# Mutations in a minibinder against a Lactobacillaceae phosphorylase

The target was a phosphorylase from Lactobacillaceae.

Target sequence: MLDWLISYGVEQVLAFGNAGALIDLPENAMLISIRALRDEGTSFHYIKPGQFVDLQSAFLDQIEDILNELGQTYAEITTWTTDGFFRETPRKVKEFRQLGAAMVEMECAGMAACAQFRKIDFAPILFAADSLADVLHYDYRSWGAQAHRLGLGIGAQVLAKL

Starting binder sequence: LPKFVILFMNQKPVDFDDDDDDDDDDDDDDDKVALVVDGSTGRIYRLRVTPQGNISITFLGTL

Predicted starting complex, target first:
């Protein structure tokens, strides 16, 4: 959990994860979340109520500068963070797309809220799956392990330039 | 010690394929070091990057 990492003196967290695409995106597109729409309870334990967590920061700018130096293609997006996303919720998908969400996942708003409360740097990088239905299966294909290797590779290259 | 962390958020566990877990070469001051944390398993690794860009990863334990 992020709280105990902070207790050991962690100052900066670069987080990687897969997320479901709500718009047309290339397979394994790299997305940087600048805003997280709060459809979960965790973030409300850390920061005041609101519709979103703002992830824009000097640290995020630093990460983006490094990615640009590396020639890495990415896009800035709004993510939808939810406690439980189900395929039978097309109304919620439409609602959150209308609020500007390009991606859906389960952790960004909660982690970002914790980082803000504890005053540490946090940036999430998301890799797109083909569809919402495929996001959980993507990591297990013979090529799906590349999402971890891509994140580790990018994280190592970022570390080298910090 | 390392203040920078690479965190893999709630994904299905994947073991990193480095099976050299007794590698003790932390005496190089030019190397960059980070923790790597798998959020789904609690596994912690040390990531080391040389000035040449070579990467090594060492398993440290589980939370």
């Amino acid at each position: 959990m992020l709280d105990w990492l902070i207790s050991y003196g962690v100052e900066q967290v670069l987080a990687f994860g897969n997320a479901g695409a709500l718009i047309d995106l290339p397979e394994n597109a790299m997305l940087i979340s600048i805003r997280a729409l709060r459809d979960e309870g965790t973030s409300f334990h850390y920061i005041k109520p609101g519709q979103f967590v703002d992830l824009q920061s000097a640290f995020l700018d630093q990460i983006e500068d490094i990615l640009n130096e590396l020639g890495q293609t990415y896009a800035e997006i709004t993510t939808w963070t939810t406690d439980g996303f189900f395929r039978e919720t097309p109304r919620k998908v439409k609602e959150f797309r209308q609020l500007g969400a390009a991606m859906v996942e389960m952790e960004c708003a909660g982690m970002a809220a914790c980082a803000q409360f504890r005053k540490i740097d946090f940036a999430p990088i998301l890799f797109a799956a083909d569809s919402l239905a495929d996001v959980l299966h993507y990591d297990y294909r013979s090529w799906g392990a590349q999402a971890h290797r891509l994140g580790l590779g990018i994280g190592a290259q970022v570390l080298a330039k910090l | 010690l390392p203040k920078f962390v690479i965190l893999f958020m709630n994904q299905k566990p994947v073991d990193f394929d480095d099976d050299d877990d007794d590698d003790d070469d932390d005496d190089d001051d030019d190397d960059k070091v980070a923790l790597v944390v798998d959020g789904s398993t609690g596994r912690i690794y040390r990531l080391r990057v040389t000035p040449q860009g070579n990467i090594s990863i060492t398993f440290l334990g589980t939370l």

All structures and effects on binding described here were predicted by computation rather than measured.

1. The mutations K12R, F16V, L47F and V49L together gave weaker predicted binding than the starting binder, which served as the template. Binder Lys12 had rested against target Tyr140, whereas Arg12 only grazed His148, and binder residue 16 exchanged target Leu152 for His148. The larger Phe47 reached target Leu152 and Leu159 as well as Ala156, while Leu49 moved from target Ala156 to Ala160. Binder Ile55 and Ile57 lost their contacts with the same helix, so the added bulk may have displaced existing packing, although no single mutation could be blamed.

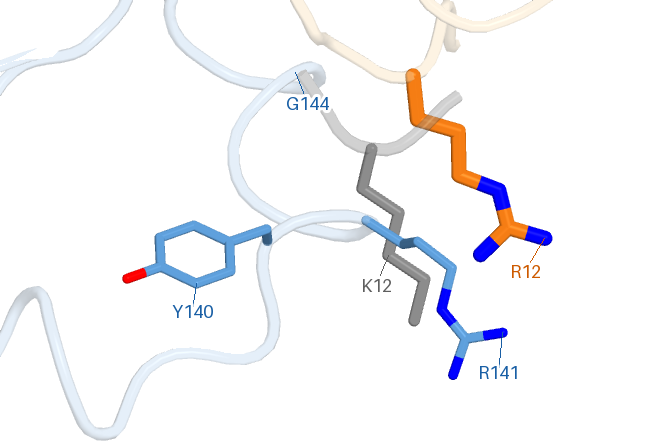
K12R near target Tyr140, Arg141 and Gly144, with the old side chain in gray, the new one in orange and target residues in blue. Here and below, any dashes link polar atoms that lie close in one sampled model; the discussion ignores those that don't recur across predictions.

2. F8S alone weakened predicted binding. In the template, Phe8 projected from the binder's first strand onto target Phe16 and the helical residues His148, Gly151 and Leu152. Serine kept only marginal contact with target Phe16 and His148. The small polar side chain probably left unfilled the largely hydrophobic space between the target's strand and helix.

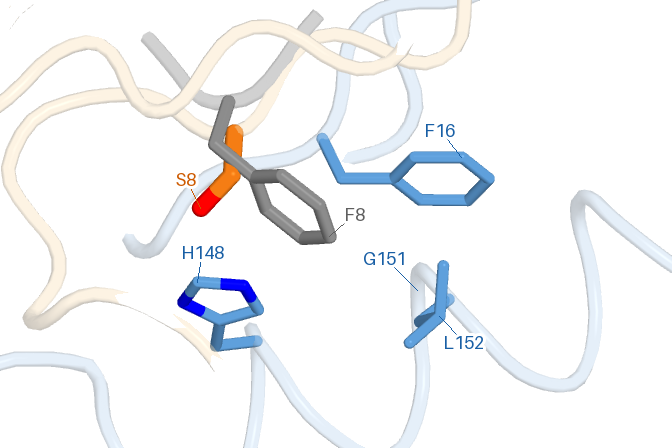
F8S with target Phe16, His148, Gly151 and Leu152.

3. With K3S, L7H and L47E, predicted binding was weaker, and the binder adopted a different pose. Binder Lys3 had formed a salt bridge with target Glu11 and backbone hydrogen bonds with Glu11 and Gln12, none of which Ser3 retained. Binder Leu7 had lain against target Val13, Ala15 and Met111; His7 instead met Phe16 and Gly155, though it still paired with the Leu14 backbone. Glu47 stayed on target Ala156. Losing a charge pair and placing polar groups on nonpolar surfaces could each have contributed.

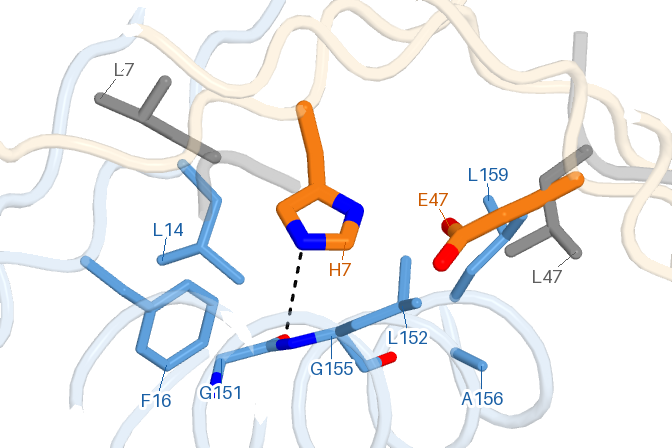
L7H and L47E near target Leu14, Phe16, Gly155 and Ala156, with the old binder laid onto the new pose.

4. The design carrying I6L had weaker predicted binding than the template. Binder Ile6 had contacted target Phe16 and Gly155, but the pose changed and Leu6 lay against Ala15 and Met111, previously partners of binder Leu7. Isoleucine and leucine differ only in branching, which suggested that the shape of the β-branched side chain, or its preference for strands, helped to hold the original alignment.

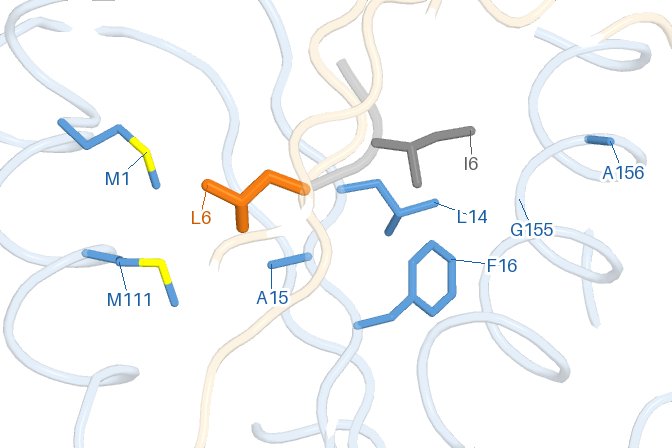
I6L with target Ala15, Phe16, Met111 and Gly155.

5. V36M left predicted binding about the same, and the template was kept. Val36, in the binder's second strand, had scarcely reached target Leu152, and the longer methionine made fuller contact with it. Binder Phe16 lost its own contact with that leucine, so one hydrophobic interaction appeared simply to replace another.

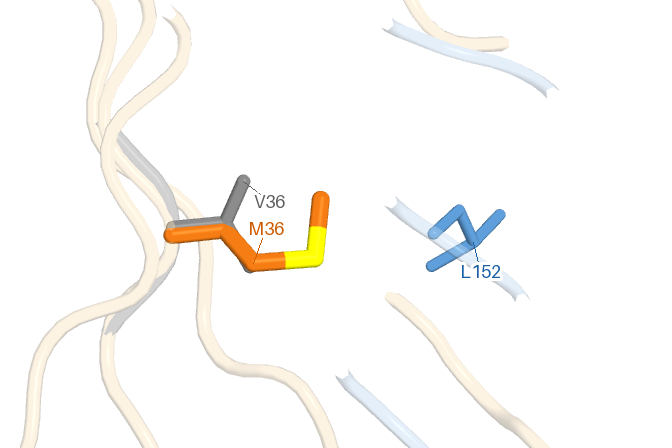
V36M beside target Leu152.

6. Predicted binding became weaker when N10H, Q11L, K12T and V14T were combined. In the template this binder loop had hydrogen-bonded to target Glu107 through Asn10 and to His148 through Gln11, with Lys12 against target Tyr140 and Val14 against His148. The pose shifted, bringing His10 to target Gln12, Leu159 and Leu162, and Leu11 to target Val10. Neither threonine found a stable partner. The new contacts apparently did not compensate for the loop leaving its original site.

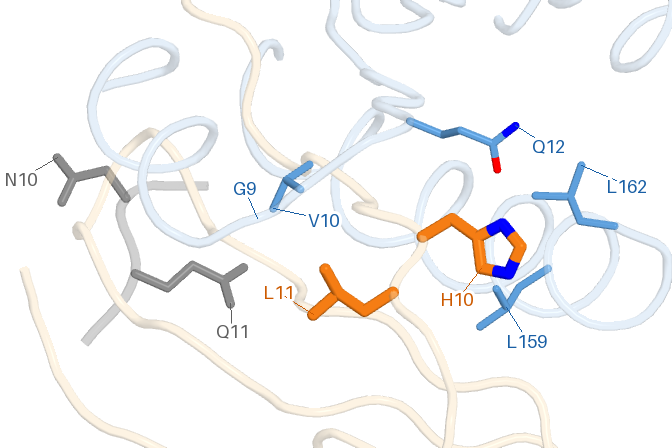
N10H and Q11L near target Val10, Gln12, Leu159 and Leu162, with the old binder superimposed on the new pose.

7. F4D, V5L and L63Q weakened predicted binding and changed the pose. Binder Phe4 had been nestled among target Gln12, Leu14, Phe59, Leu159 and Leu162, whereas Asp4 made only glancing contacts elsewhere. The backbone of binder residue 5 paired with target Phe16 instead of Gln12 and Leu14, indicating a slipped strand register. Gln63 remained on target Trp4. A carboxylate would suit the mostly hydrophobic Phe4 site poorly, making F4D a plausible cause, but it was not tested alone.

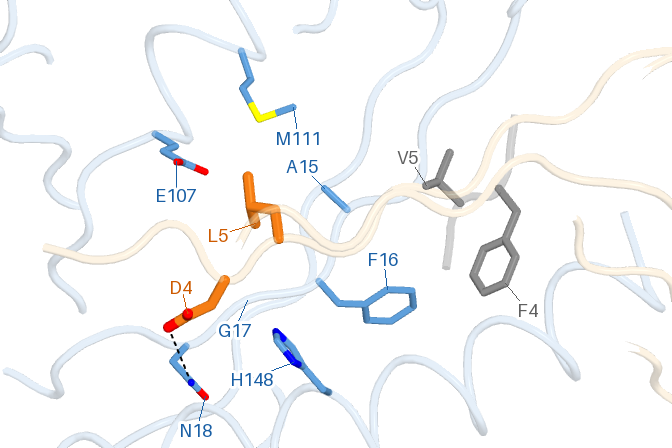
F4D and V5L near target Phe16, Glu107, Met111 and His148, with the old binder laid onto the new pose.

8. For K12P on its own, predicted binding was weaker. Binder Lys12 had leaned on target Tyr140; the proline had no consistent target contact, and the binder took up another pose. Proline restricts the backbone, and with the neighboring residues present in this template it may have favored a loop shape that fitted the target less well.

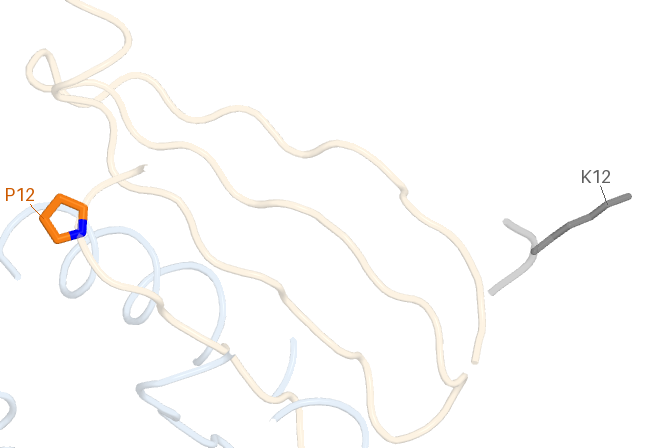
K12P with the old binder laid onto the new pose and no target residue close enough to be drawn.

9. Combining F8T, N10K and V37W resulted in weaker predicted binding. In the altered pose, Thr8 only brushed target Val10 and Gln12, having left the site by Phe16 and His148 that the phenylalanine had filled. Binder residue 10 moved from target Glu107 to Glu11, and residue 37 from target Leu5 to Met1. The result agreed with F8S in suggesting that a small polar residue was inadequate at position 8, although the other mutations may also have mattered.

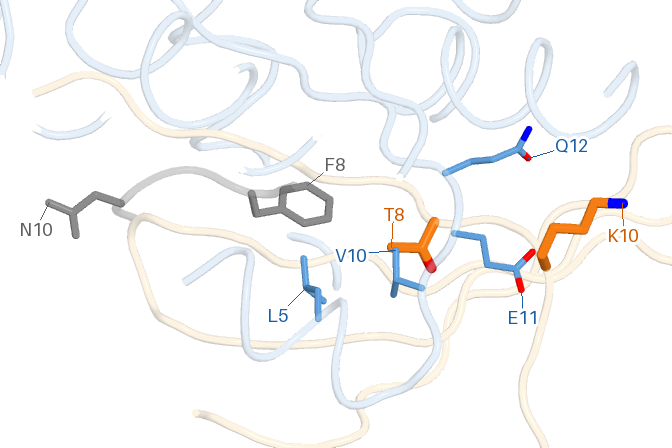
F8T and N10K near target Val10, Glu11 and Gln12, with the old binder superimposed on the new pose.

10. Predicted binding was essentially unchanged by L47I, which was not retained. Both leucine and isoleucine at this position in the binder's third strand rested on target Ala156. In contrast to position 6, the site seemed indifferent to where the side chain branched.

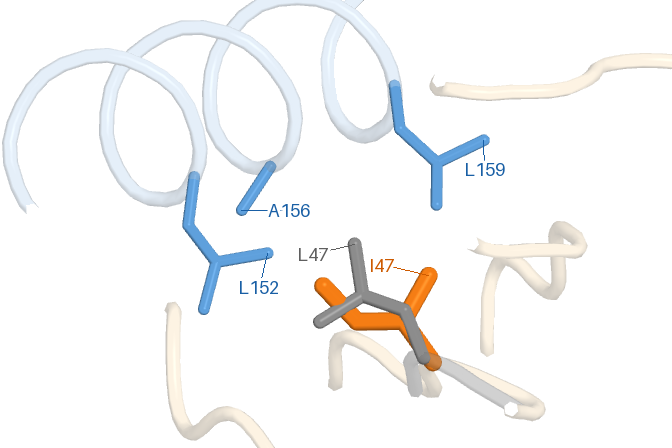
L47I with target Leu152, Ala156 and Leu159.

11. F4S, V14S and V49A together made predicted binding far weaker. The binder could no longer be placed reliably on the target, so no new contacts could be assigned. Each mutation shortened a hydrophobic side chain: Phe4 had occupied the site around target Leu14 and Phe59, Val14 had touched target His148, and Val49 had met target Ala156. As in design 7, loss of Phe4 was a likely contributor whose share could not be separated.

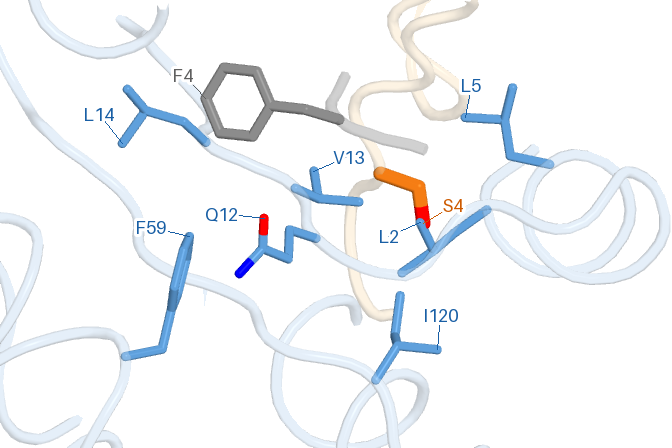
F4S near target Gln12, Leu14 and Phe59, with the variant laid onto the earlier design's pose.

12. V5A alone strengthened predicted binding, and this design became the template. Binder Ala5 preserved the backbone hydrogen bonds to target Gln12 and Leu14 and the contact with Val10, and it additionally met target Leu5. Although valine generally favors strands more than alanine does, the smaller side chain may have let the paired strand settle more comfortably beside the target's N-terminal helix.

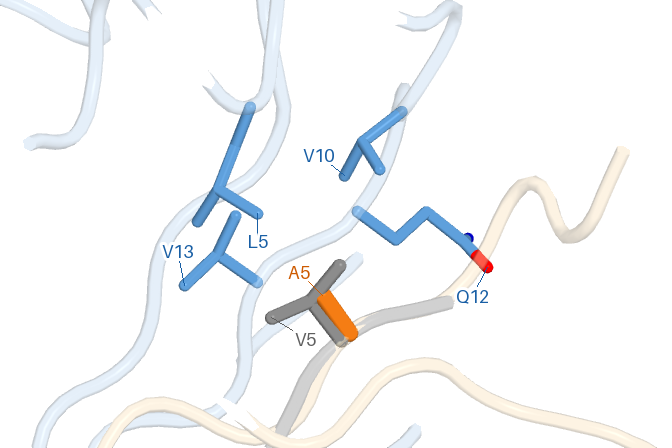
V5A with target Leu5, Val10, Gln12 and Val13.

13. On the new template, Q11D, L47V, V49F and L63W gave weaker predicted binding. Binder Gln11, which in this template only skimmed target Glu107 and Trp143, became an aspartate against Gly144. Val47 lost the leucine's contacts with target Ala156 and Leu159, both now covered by Phe49, while Trp63 kept target Met1 and Trp4 as partners. Binder Ala34 and Ile55 also separated from the target, and Lys32 lost its hydrogen bond to the backbone of target Leu162. As in design 1, redistributing bulk along the third strand may have unsettled the surrounding sheet contacts.

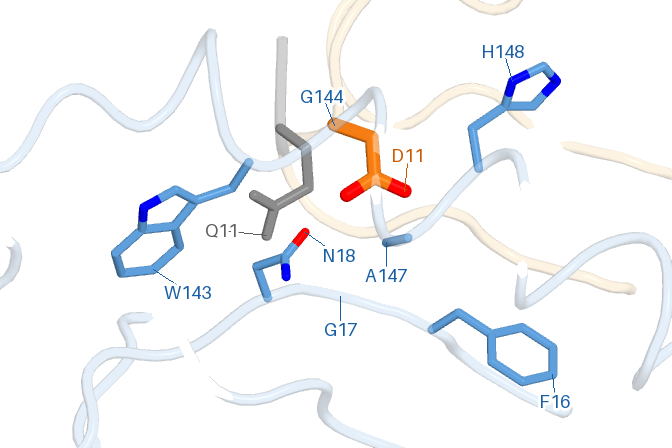
Q11D with target Trp143, Gly144, Ala147 and His148.

14. Predicted binding was stronger with M9F and L63Q, and both were carried forward. Binder Phe9 kept the methionine's backbone pairing with target Phe16 and its contacts with Ala15, Glu107, Cys108 and Met111, and extended to Gly17 and Leu126. Nearby, binder Asn10 gained a hydrogen bond to the backbone of target Asn18, although binder Leu7 lost contact with Met111. Gln63 kept target Trp4 but not Met1. Fuller occupation of the site by the aromatic ring seemed the likelier explanation, but neither mutation was examined alone.

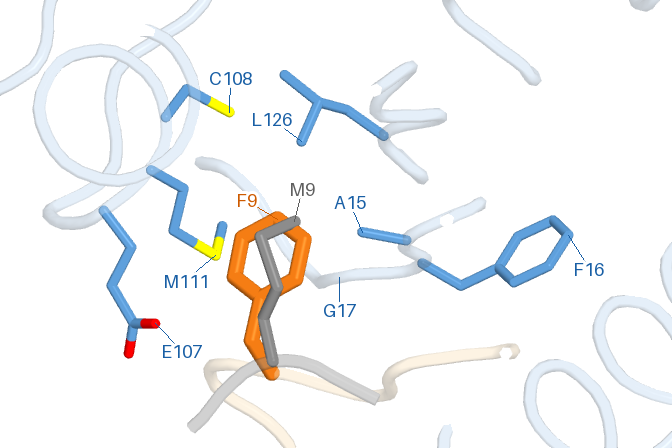
M9F with target Ala15, Gly17, Cys108, Met111 and Leu126.

15. F8M with N10D led to weaker predicted binding. Binder Met8 contacted the same target residues as the phenylalanine, namely Phe16, His148, Gly151 and Leu152. Asp10 hydrogen-bonded to target His148 instead of the Asn18 backbone. Binder Gln11 also lost its packing against target Gly17 and His148, as did Val36 against Leu152. The cost could have come from the rearranged loop, from exchanging a rigid ring for a flexible chain, or from both.

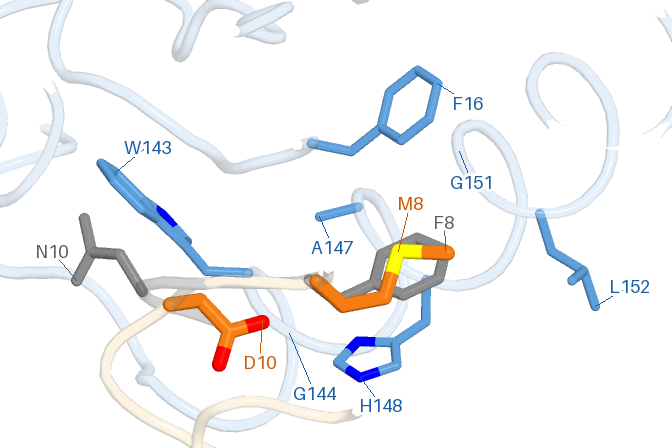
F8M and N10D with target Phe16, His148, Gly151 and Leu152.

16. The design with Q11M, K12P, V33L and I44V showed stronger predicted binding and replaced the template. Binder Met11 gave up the glutamine's hydrogen bonds to target Tyr140 and His148, but lay against Phe16 and Ala147 as well as Gly17 and His148. Pro12 stayed on target Tyr140 and formed a backbone hydrogen bond with His148. Leu33 remained at the fringe of target Leu159, and Val44 maintained the contact with target Trp4. Because K12P alone had been unfavorable in design 8, its effect appeared to depend on context, perhaps on Met11 or the previously adopted mutations holding the loop in place.

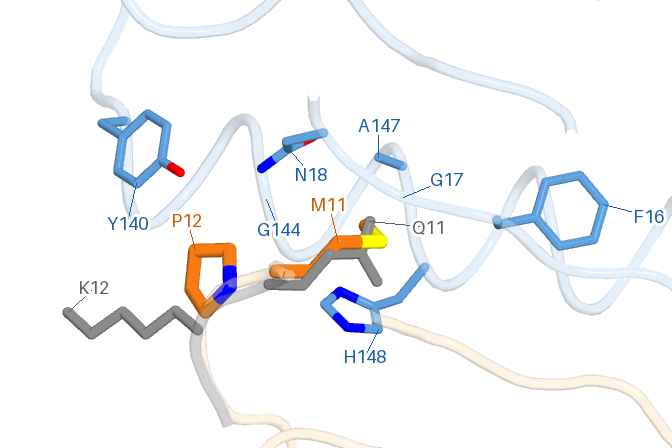
Q11M and K12P with target Phe16, Gly17, Tyr140, Ala147 and His148.

17. L1G, V14Y and S40A strengthened predicted binding, and all three entered the template. Binder Val14 had contacted target His148, and Tyr14 spanned both His148 and Ala145, a helical turn away. Binder Met11 also gained contact with target Phe127, and Leu35 with target Trp4. Gly1, like the leucine before it, hardly reached target Tyr8, and binder residue 40 had no lasting target contact in either form. Broader coverage of the helix by tyrosine was therefore a reasonable interpretation, though its effect was not isolated.

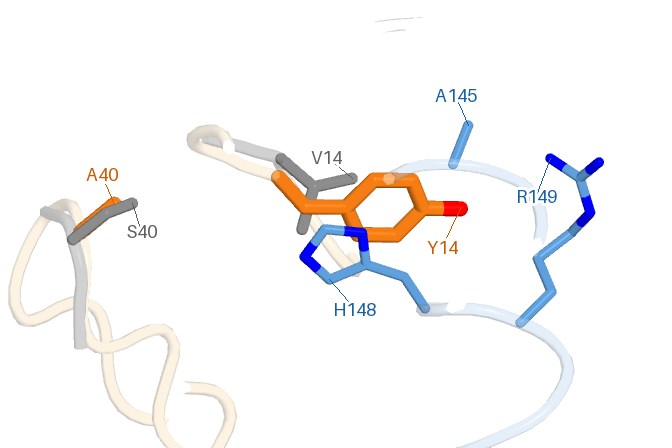
V14Y and S40A with target Ala145, His148 and Arg149.

18. D18V made no appreciable difference to predicted binding and was not adopted. Neither aspartate nor valine at this binder loop position engaged the target consistently, which probably explained why removing the charge mattered so little.

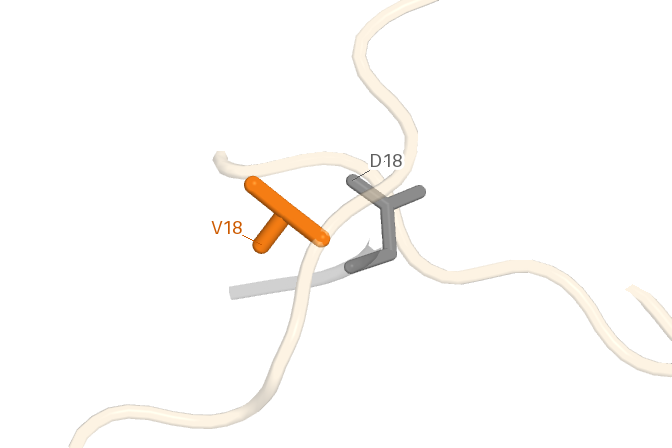
D18V, with no target residue near enough to be drawn.

The best binder overall was design 17, which carried L1G, V5A, M9F, Q11M, K12P, V14Y, V33L, S40A, I44V and L63Q. Its predicted binding was far stronger than that of the starting binder, and its interface was modelled with confidence.

Final binder sequence: GPKFAILFFNMPPYDFDDDDDDDDDDDDDDDKLALVVDGATGRVYRLRVTPQGNISITFLGTQ

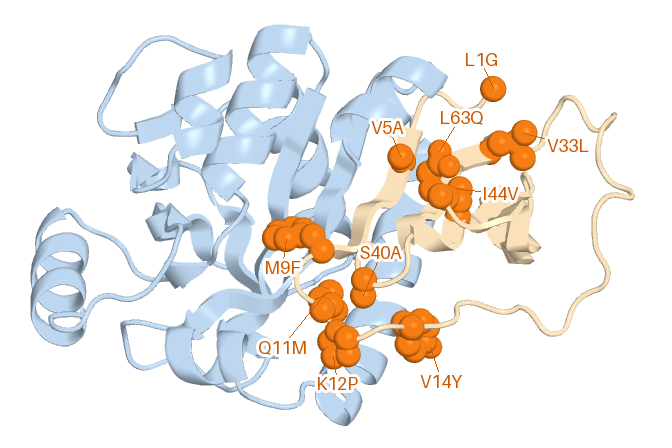
The whole final complex, with the target in pale blue, the binder in pale orange and the side chains that differ from the start as orange spheres.

Taken together, the predictions favored a binder whose residues 3 to 9 paired, backbone to backbone, with the target segment from Glu11 to Phe16. Along this stretch, the preferred design placed Lys3 against target Glu11, Phe4 in the hydrophobic site around target Leu14 and Phe59, and a small Ala5 beside target Leu5 and Val10. These were followed by β-branched Ile6, nonpolar Leu7 and aromatic rings at positions 8 and 9, the first between target Phe16 and His148 and the second against target Ala15, Cys108 and Met111. Single mutations supported the preferences at positions 5, 6 and 8; the others were inferred from combined changes.

In the following binder loop, the predictions favored Asn10 bonded to the backbone of target Asn18, with Met11, Pro12 and Tyr14 gathered around target His148. The remaining strands supplied moderately sized aliphatic side chains, notably Leu47 and Val49, for the target helix bearing Leu152, Ala156 and Leu159. The changes to avoid, according to the predictions, were small or polar replacements at binder positions 4, 7 and 8, leucine at position 6, and proline at position 12 without the accompanying mutations. Designs with phenylalanine at position 47 or 49 also had weaker predicted binding, gaining local contacts while neighboring binder residues lost theirs.